Student: How does a binder grip a surface where greasy side chains lie among charged ones, mostly arginine and lysine? The target is a SPOR domain-containing protein from Rhodobacterales, possibly just one domain of it, and the binder is a nanobody.

Target: MQDVDPDTIPAGTRLVQLGAYDSPDVAKQEWDRLAARFGDYLAGKSRVIQLAESGGRNFYRLRAMGFADINDSRRFCSALVAERAECIPVSAK

Starting nanobody: QVQLQESGGGLVQAGGSLRLSCAGSGRFSDSFSIAWFRQAPGKEREFVSSIRIWSGTAVYRDSVKGRFTIARDNAANAVYLQMNSLKPEDTAVYYCAAEDAEDDEYYWGQGTQVTVSS

Co-folded model of the target and the binder:
Amino acid sequence: MQDVDPDTIPAGTRLVQLGAYDSPDVAKQEWDRLAARFGDYLAGKSRVIQLAESGGRNFYRLRAMGFADINDSRRFCSALVAERAECIPVSAK
Amino acid sequence: QVQLQESGGGLVQAGGSLRLSCAGSGRFSDSFSIAWFRQAPGKEREFVSSIRIWSGTAVYRDSVKGRFTIARDNAANAVYLQMNSLKPEDTAVYYCAAEDAEDDEYYWGQGTQVTVSS
Repeated sequence: MQDVDPDTIPAGTRLVQLGAYDSPDVAKQEWDRLAARFGDYLAGKSRVIQLAESGGRNFYRLRAMGFADINDSRRFCSALVAERAECIPVSAK
Repeated sequence: QVQLQESGGGLVQAGGSLRLSCAGSGRFSDSFSIAWFRQAPGKEREFVSSIRIWSGTAVYRDSVKGRFTIARDNAANAVYLQMNSLKPEDTAVYYCAAEDAEDDEYYWGQGTQVTVSS
């Protein structure tokens, strides 16, 4: 598993968002849980943990990188949502 | 930046129905969730329902489950809240809000008044 620094990701890169958490440690724990559950889908994807702020609160977005295009990220998210996991196709800013 | 416009509010008797609409100034992309909140006079704004644009997955406040239905209409670039079996307790200003997972900001509409008379 490779961590990617969100500041290095070119704008427009197709990602998926797997959740948002109060700390990076919780985000990492959730990645591990998802990897155990969805190993085939997460194999070869890079973990991206991105600090964000909304309403004066900091939080950490858990994202995955490694999608060729929007159809690829949508197929990935469709598989997770079908098994009742959170997934949102997003683009890097 | 997306601007949101609510419509469909009004006065209705208890047991009646209304359909609220939330239209966006730009197309709602896959990363959006659209939510309805409401605020009665002297009360805090409270969540009513939301929908994920890309998947259609909906969430409801417990007190409206079975009575309210949220749906998206991509052709009209709108989200609807169908409100059935209305009660006086549903009286409030209803706000449409948008969250974009690619953005750190929420976008809010102007609000539409719903009044349910006994």

Tutor: It has to cover nonpolar atoms while leaving nearby charges with partners or water. All structures and binding outcomes here are computer predictions, not measurements. Numbering runs sequentially along each chain.

At the start, the binder's Trp54 and Arg52, in CDR2, lie against the target's Ile88, with Trp54 also covering Cys77, Ser78, Val81 and Pro89. Asp30 in CDR1 pairs with the target's Arg74, while CDR3 reaches the target's Ser54, Arg61 and Lys93.

Student: What does lysine in place of Ala101, in CDR3, do?

Tutor: Predicted binding is essentially unchanged. Lysine keeps alanine's contact with the target's Ile88 but loses the backbone hydrogen bond to Arg61, and two contacts elsewhere lapse. The position seems to have room for a long side chain without profiting from it. Alanine stays.

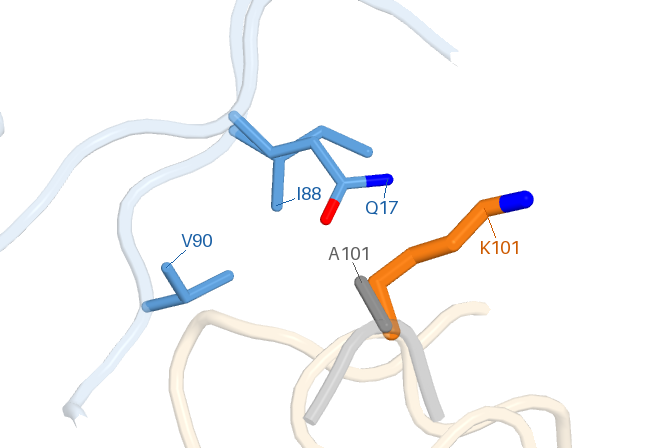
Lysine in place of Ala101 near the target's Gln17, Ile88 and Val90, with the old side chain gray, the new orange and target residues blue. Only one of the repeated predictions is pictured each time, with dashes for its possible hydrogen bonds; a bond that most other predictions lack is treated as absent in the text.

Student: What about tryptophan in place of Ile53, phenylalanine in place of Trp54 and asparagine in place of Asp104?

Tutor: Together they are predicted to be advantageous, giving the best design so far. Neither residue at 53 touches the target steadily. Phe54 gives up tryptophan's hydrogen bond to the target's Cys87 backbone and sits against Arg74, Cys77 and Pro89, while the binder's Ser55 now reaches Val81. In CDR3, Asn104 replaces a salt bridge to the target's Arg61 with a hydrogen bond. The smaller ring may let CDR2 settle better, but no single change can take the credit.

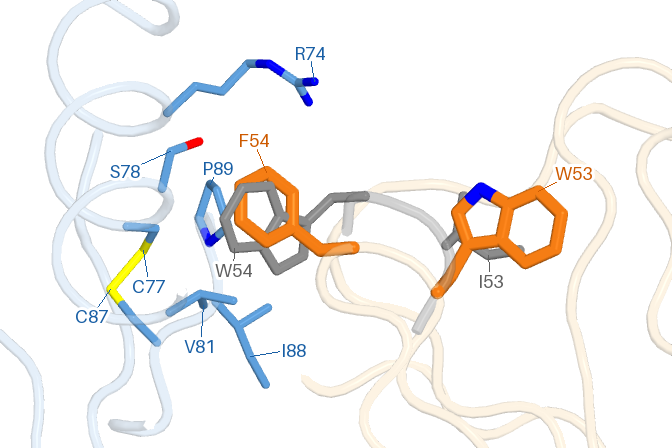
Phenylalanine in place of Trp54 and tryptophan in place of Ile53, with target residues including Arg74, Cys77, Val81 and Pro89.

Student: Building on that, leucine in place of Arg52?

Tutor: Predicted binding is reduced, so arginine stays. It lies along the target's Ile88 and now forms a salt bridge with Glu86. Leucine cannot pair with a charge and only grazes Ile88, suggesting that length and charge both help.

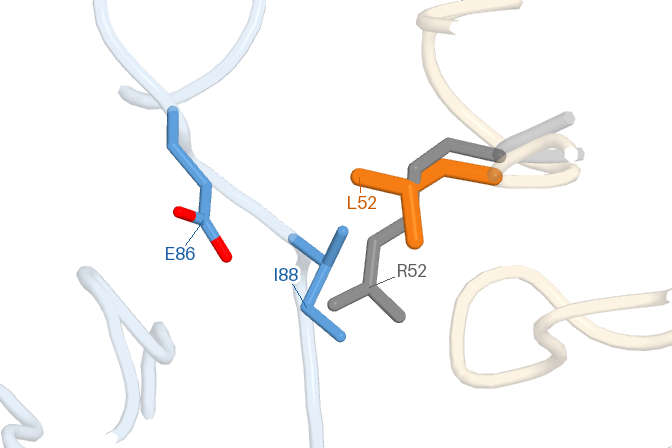
Leucine in place of Arg52, beside the target's Glu86 and Ile88.

Student: Suppose we put leucine in place of Ser31, serine in place of Asp103 and isoleucine in place of Asn104.

Tutor: That is computed to be strongly unfavorable and is dropped, with no reliable binding arrangement emerging. Ser31 in CDR1 only brushes the target's Ile88, Pro89 and Val90, and Asp103 its Arg61 and Lys93. Isoleucine cannot reproduce Asn104's side-chain hydrogen bonding with Arg61, but any of the three changes could be responsible.

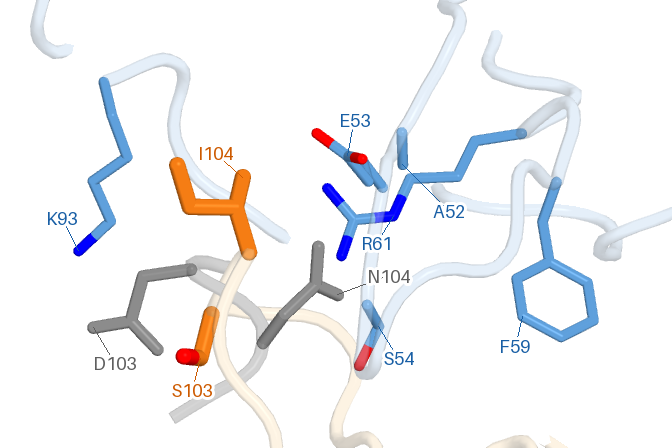
Isoleucine in place of Asn104 and serine in place of Asp103, near the target's Ser54, Phe59, Arg61 and Lys93.

Student: And lysine in place of Tyr106, late in CDR3?

Tutor: Predicted binding is improved, and lysine joins the best design so far. Tyrosine hardly meets the target's Ser54, and lysine has no lasting contact, so the contacts don't explain the gain.

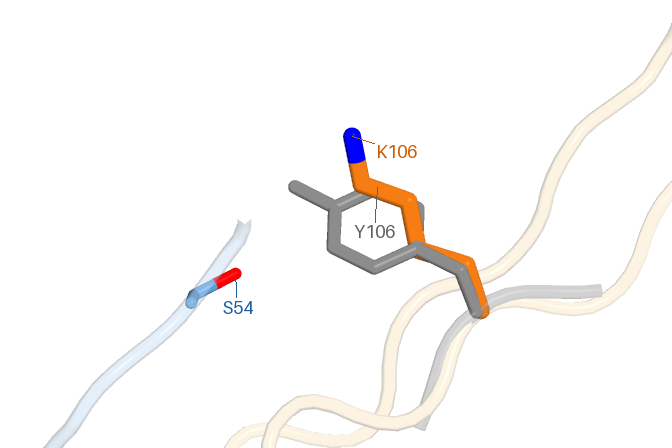
Lysine in place of Tyr106, with the target's Ser54.

Student: How about phenylalanine in place of Arg52, tyrosine in place of Phe54 and histidine in place of Asn104?

Tutor: The combination is predicted to be severely damaging and is discarded. No dependable complex is modelled. It removes the charge that pairs with the target's Glu86, adds a hydroxyl to the ring beside Cys77, and replaces the amide bonded to Arg61. Their effects can't be separated.

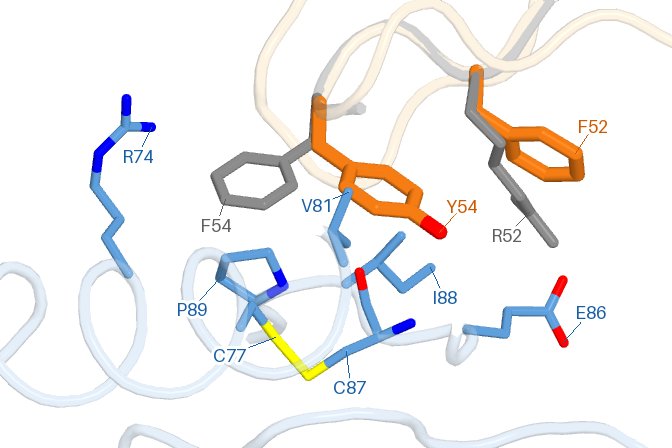
Tyrosine in place of Phe54 and phenylalanine in place of Arg52, laid onto the earlier pose near the target's Arg74, Cys77, Glu86 and Ile88.

Student: What follows from asparagine in place of Asp30, tyrosine in place of Glu99 and isoleucine in place of Asp103?

Tutor: Predicted binding is greatly reduced, the binder's placement becomes uncertain, and none is kept. Asp30 pairs with the target's Arg74, Asp103 now rests on Lys93, and Glu99 in CDR3 just skims Ser54. Removing three acids may be costly against so basic a surface.

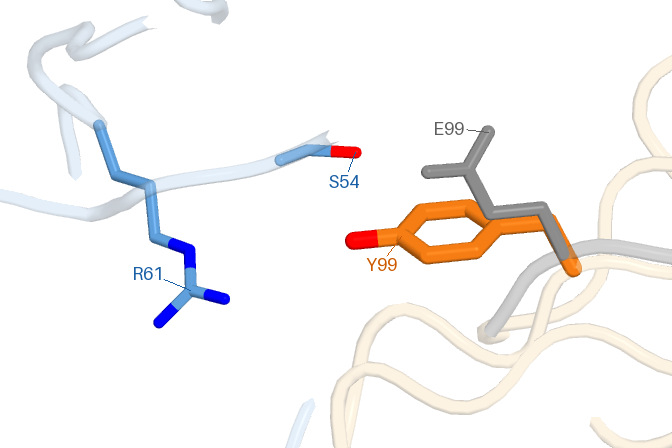
Tyrosine in place of Glu99, laid onto the earlier pose near the target's Ser54 and Arg61.

Student: Does arginine in place of Thr57, in CDR2, matter?

Tutor: It is predicted to be tolerated, without a gain, so threonine remains. Threonine has no stable contact, whereas arginine forms a salt bridge with the target's Glu86. An exposed ion pair may barely repay the cost of displacing water.

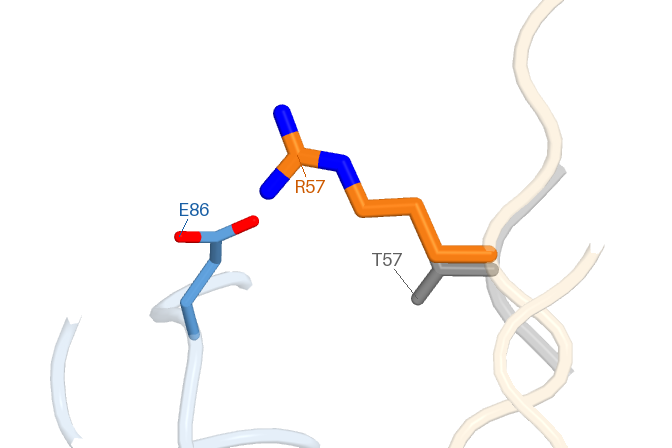
Arginine in place of Thr57, with the target's Glu86.

Student: Next, leucine in place of Phe54, glycine in place of Ser55 and glutamate in place of Ala101?

Tutor: These are computed to be highly unfavorable and are left behind, with no trustworthy arrangement to inspect. The design loses the flat ring on the target's Cys77 and Pro89 and the serine against Val81. It also adds a charge where the binder's backbone bonds to Arg61 and Arg63. Which matters most is unclear.

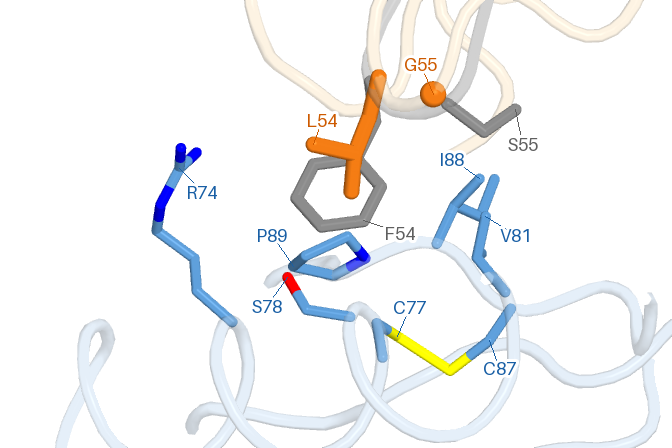
Leucine in place of Phe54 and glycine in place of Ser55, laid onto the earlier pose near the target's Cys77, Val81 and Pro89.

Student: What about just glycine in place of Asp30?

Tutor: Predicted binding is sharply reduced, and the complex is no longer convincingly modelled. Glycine can supply neither the salt bridge to the target's Arg74 nor the side chain against Pro89, and may loosen CDR1. Aspartate stays, apparently as an anchor.

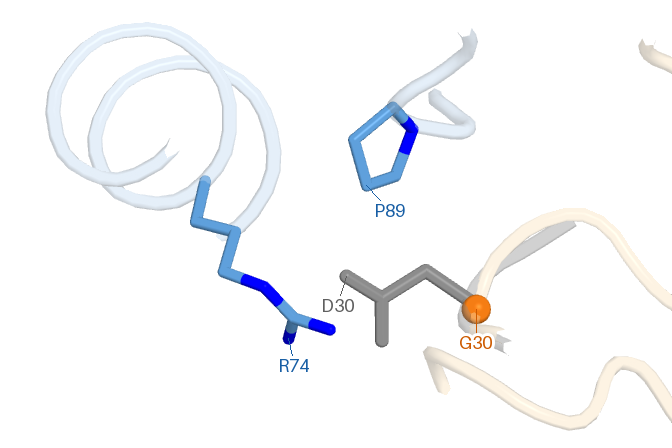
Glycine in place of Asp30, with the target's Arg74 and Pro89.

Student: And leucine in place of Arg52, now with Lys106 present?

Tutor: It is again predicted to be damaging and is not kept. As before, the pairing with the target's Glu86 disappears and contact with Ile88 becomes faint.

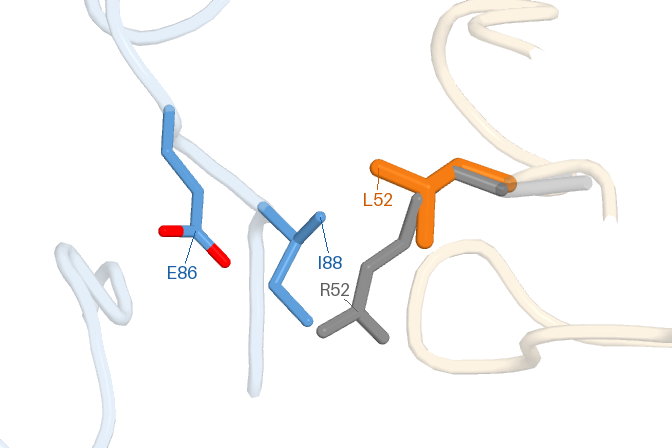
Leucine in place of Arg52, shown with the target's Glu86 and Ile88.

Student: How does threonine in place of Glu102, in CDR3, fare?

Tutor: It is computed to be favorable, making this the best design so far. Glutamate lies against the target's Val90 and Ser91, bonding to the latter's backbone. Threonine instead touches Lys93 and bonds through its own backbone to Arg63, while the binder's Asn104 leaves Phe59. The shorter side chain may let the loop seat better, even at the cost of an acid.

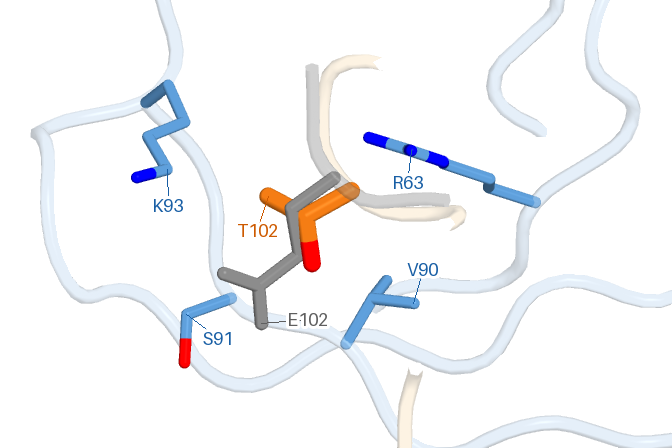
Threonine in place of Glu102, among the target's Arg63, Val90, Ser91 and Lys93.

Student: Then asparagine in place of Asp30, methionine in place of Arg52 and arginine in place of Ser55?

Tutor: This set is predicted to be very damaging, yields no credible complex and is dropped. It removes the salt bridges to the target's Arg74 and Glu86 and puts a bulky charge beside Val81. Each could contribute.

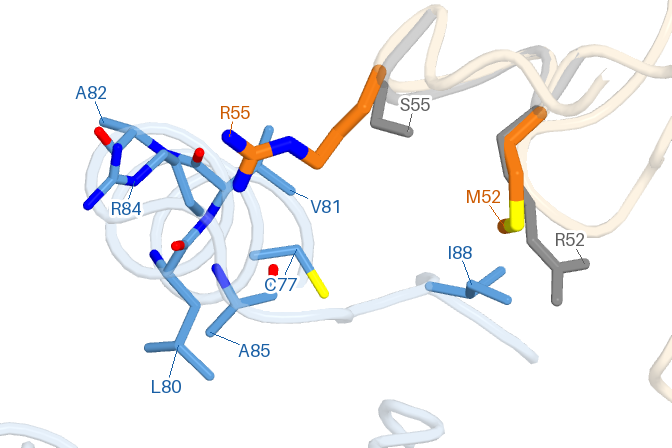
Methionine in place of Arg52 and arginine in place of Ser55, laid onto the earlier pose near the target's Cys77, Val81 and Ile88.

Student: What happens with methionine in place of Ser55?

Tutor: Predicted binding is reduced, so serine stays. Methionine keeps the contact with the target's Val81 and adds Ser78, but extra contact need not mean a better fit. Its bulk may crowd that helix.

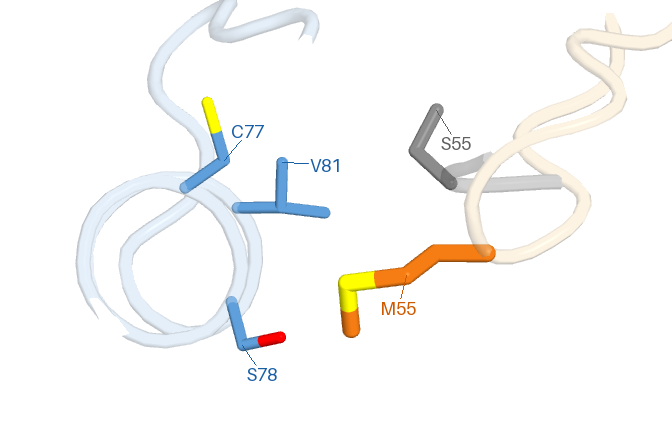
Methionine in place of Ser55, beside the target's Cys77, Ser78 and Val81.

Student: And aspartate in place of Phe54?

Tutor: That is computed to be strongly unfavorable, with no well-defined placement, and phenylalanine is retained. Its ring covers the target's Arg74, Cys77, Ser78 and Pro89. Despite the nearby arginine, a small acid probably cannot replace that broad nonpolar face.

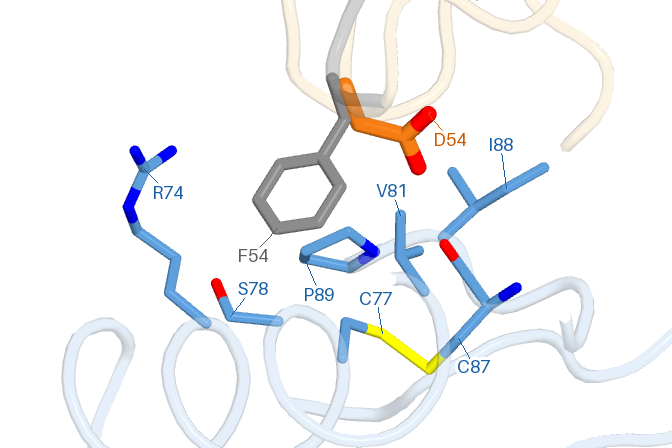
Aspartate in place of Phe54, laid onto the earlier pose near the target's Arg74, Cys77, Ser78 and Pro89.

Student: What about valine in place of Ser31?

Tutor: Predicted binding is greatly reduced, with no reliable complex, so serine stays. It only brushes the target's Ile88, Pro89 and Val90, which doesn't explain so large an effect. Space may be tight, or serine may support CDR1's shape; either would fit the earlier design containing Leu31.

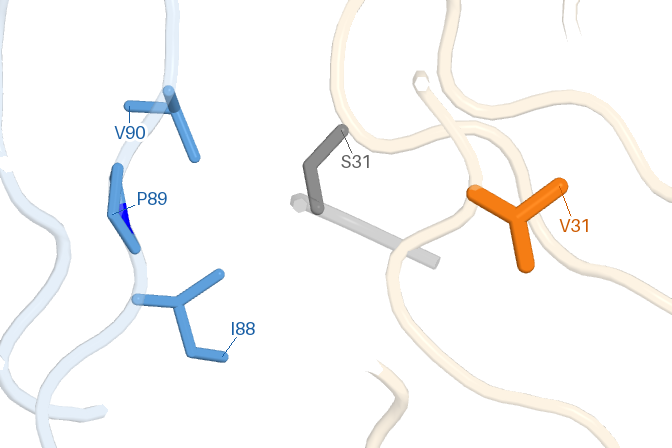
Valine in place of Ser31, near the target's Ile88, Pro89 and Val90.

Student: Which design comes out best overall?

Tutor: The one carrying Trp53, Phe54, Thr102, Asn104 and Lys106. Its predicted binding is greatly improved over the start, and its interface is modelled with confidence.

Final nanobody: QVQLQESGGGLVQAGGSLRLSCAGSGRFSDSFSIAWFRQAPGKEREFVSSIRWFSGTAVYRDSVKGRFTIARDNAANAVYLQMNSLKPEDTAVYYCAAEDATDNEKYWGQGTQVTVSS

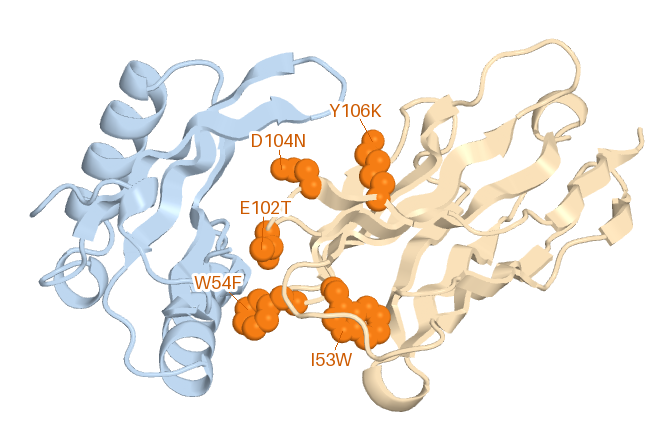
The whole final complex, target pale blue and binder pale orange, with side chains that differ from the start as orange spheres.

Student: So what does this target want from a binder?

Tutor: The predictions favor an aromatic ring at binder position 54, covering the target's Cys77 and Pro89, flanked by matched charges: Asp30 for the target's Arg74, and Arg52 for its Glu86 and Ile88. They favor small serines at binder positions 31 and 55. In CDR3, the backbones of Ala101 and the compact Thr102 bond to the target's Arg63, while Asp103 pairs with Lys93 and Asn104 bonds to Arg61, though those last two are never changed alone.

The predictions argue against stripping the charged side chain from binder position 30 or 52, putting an acid at 54, or adding nonpolar bulk at 31 or 55.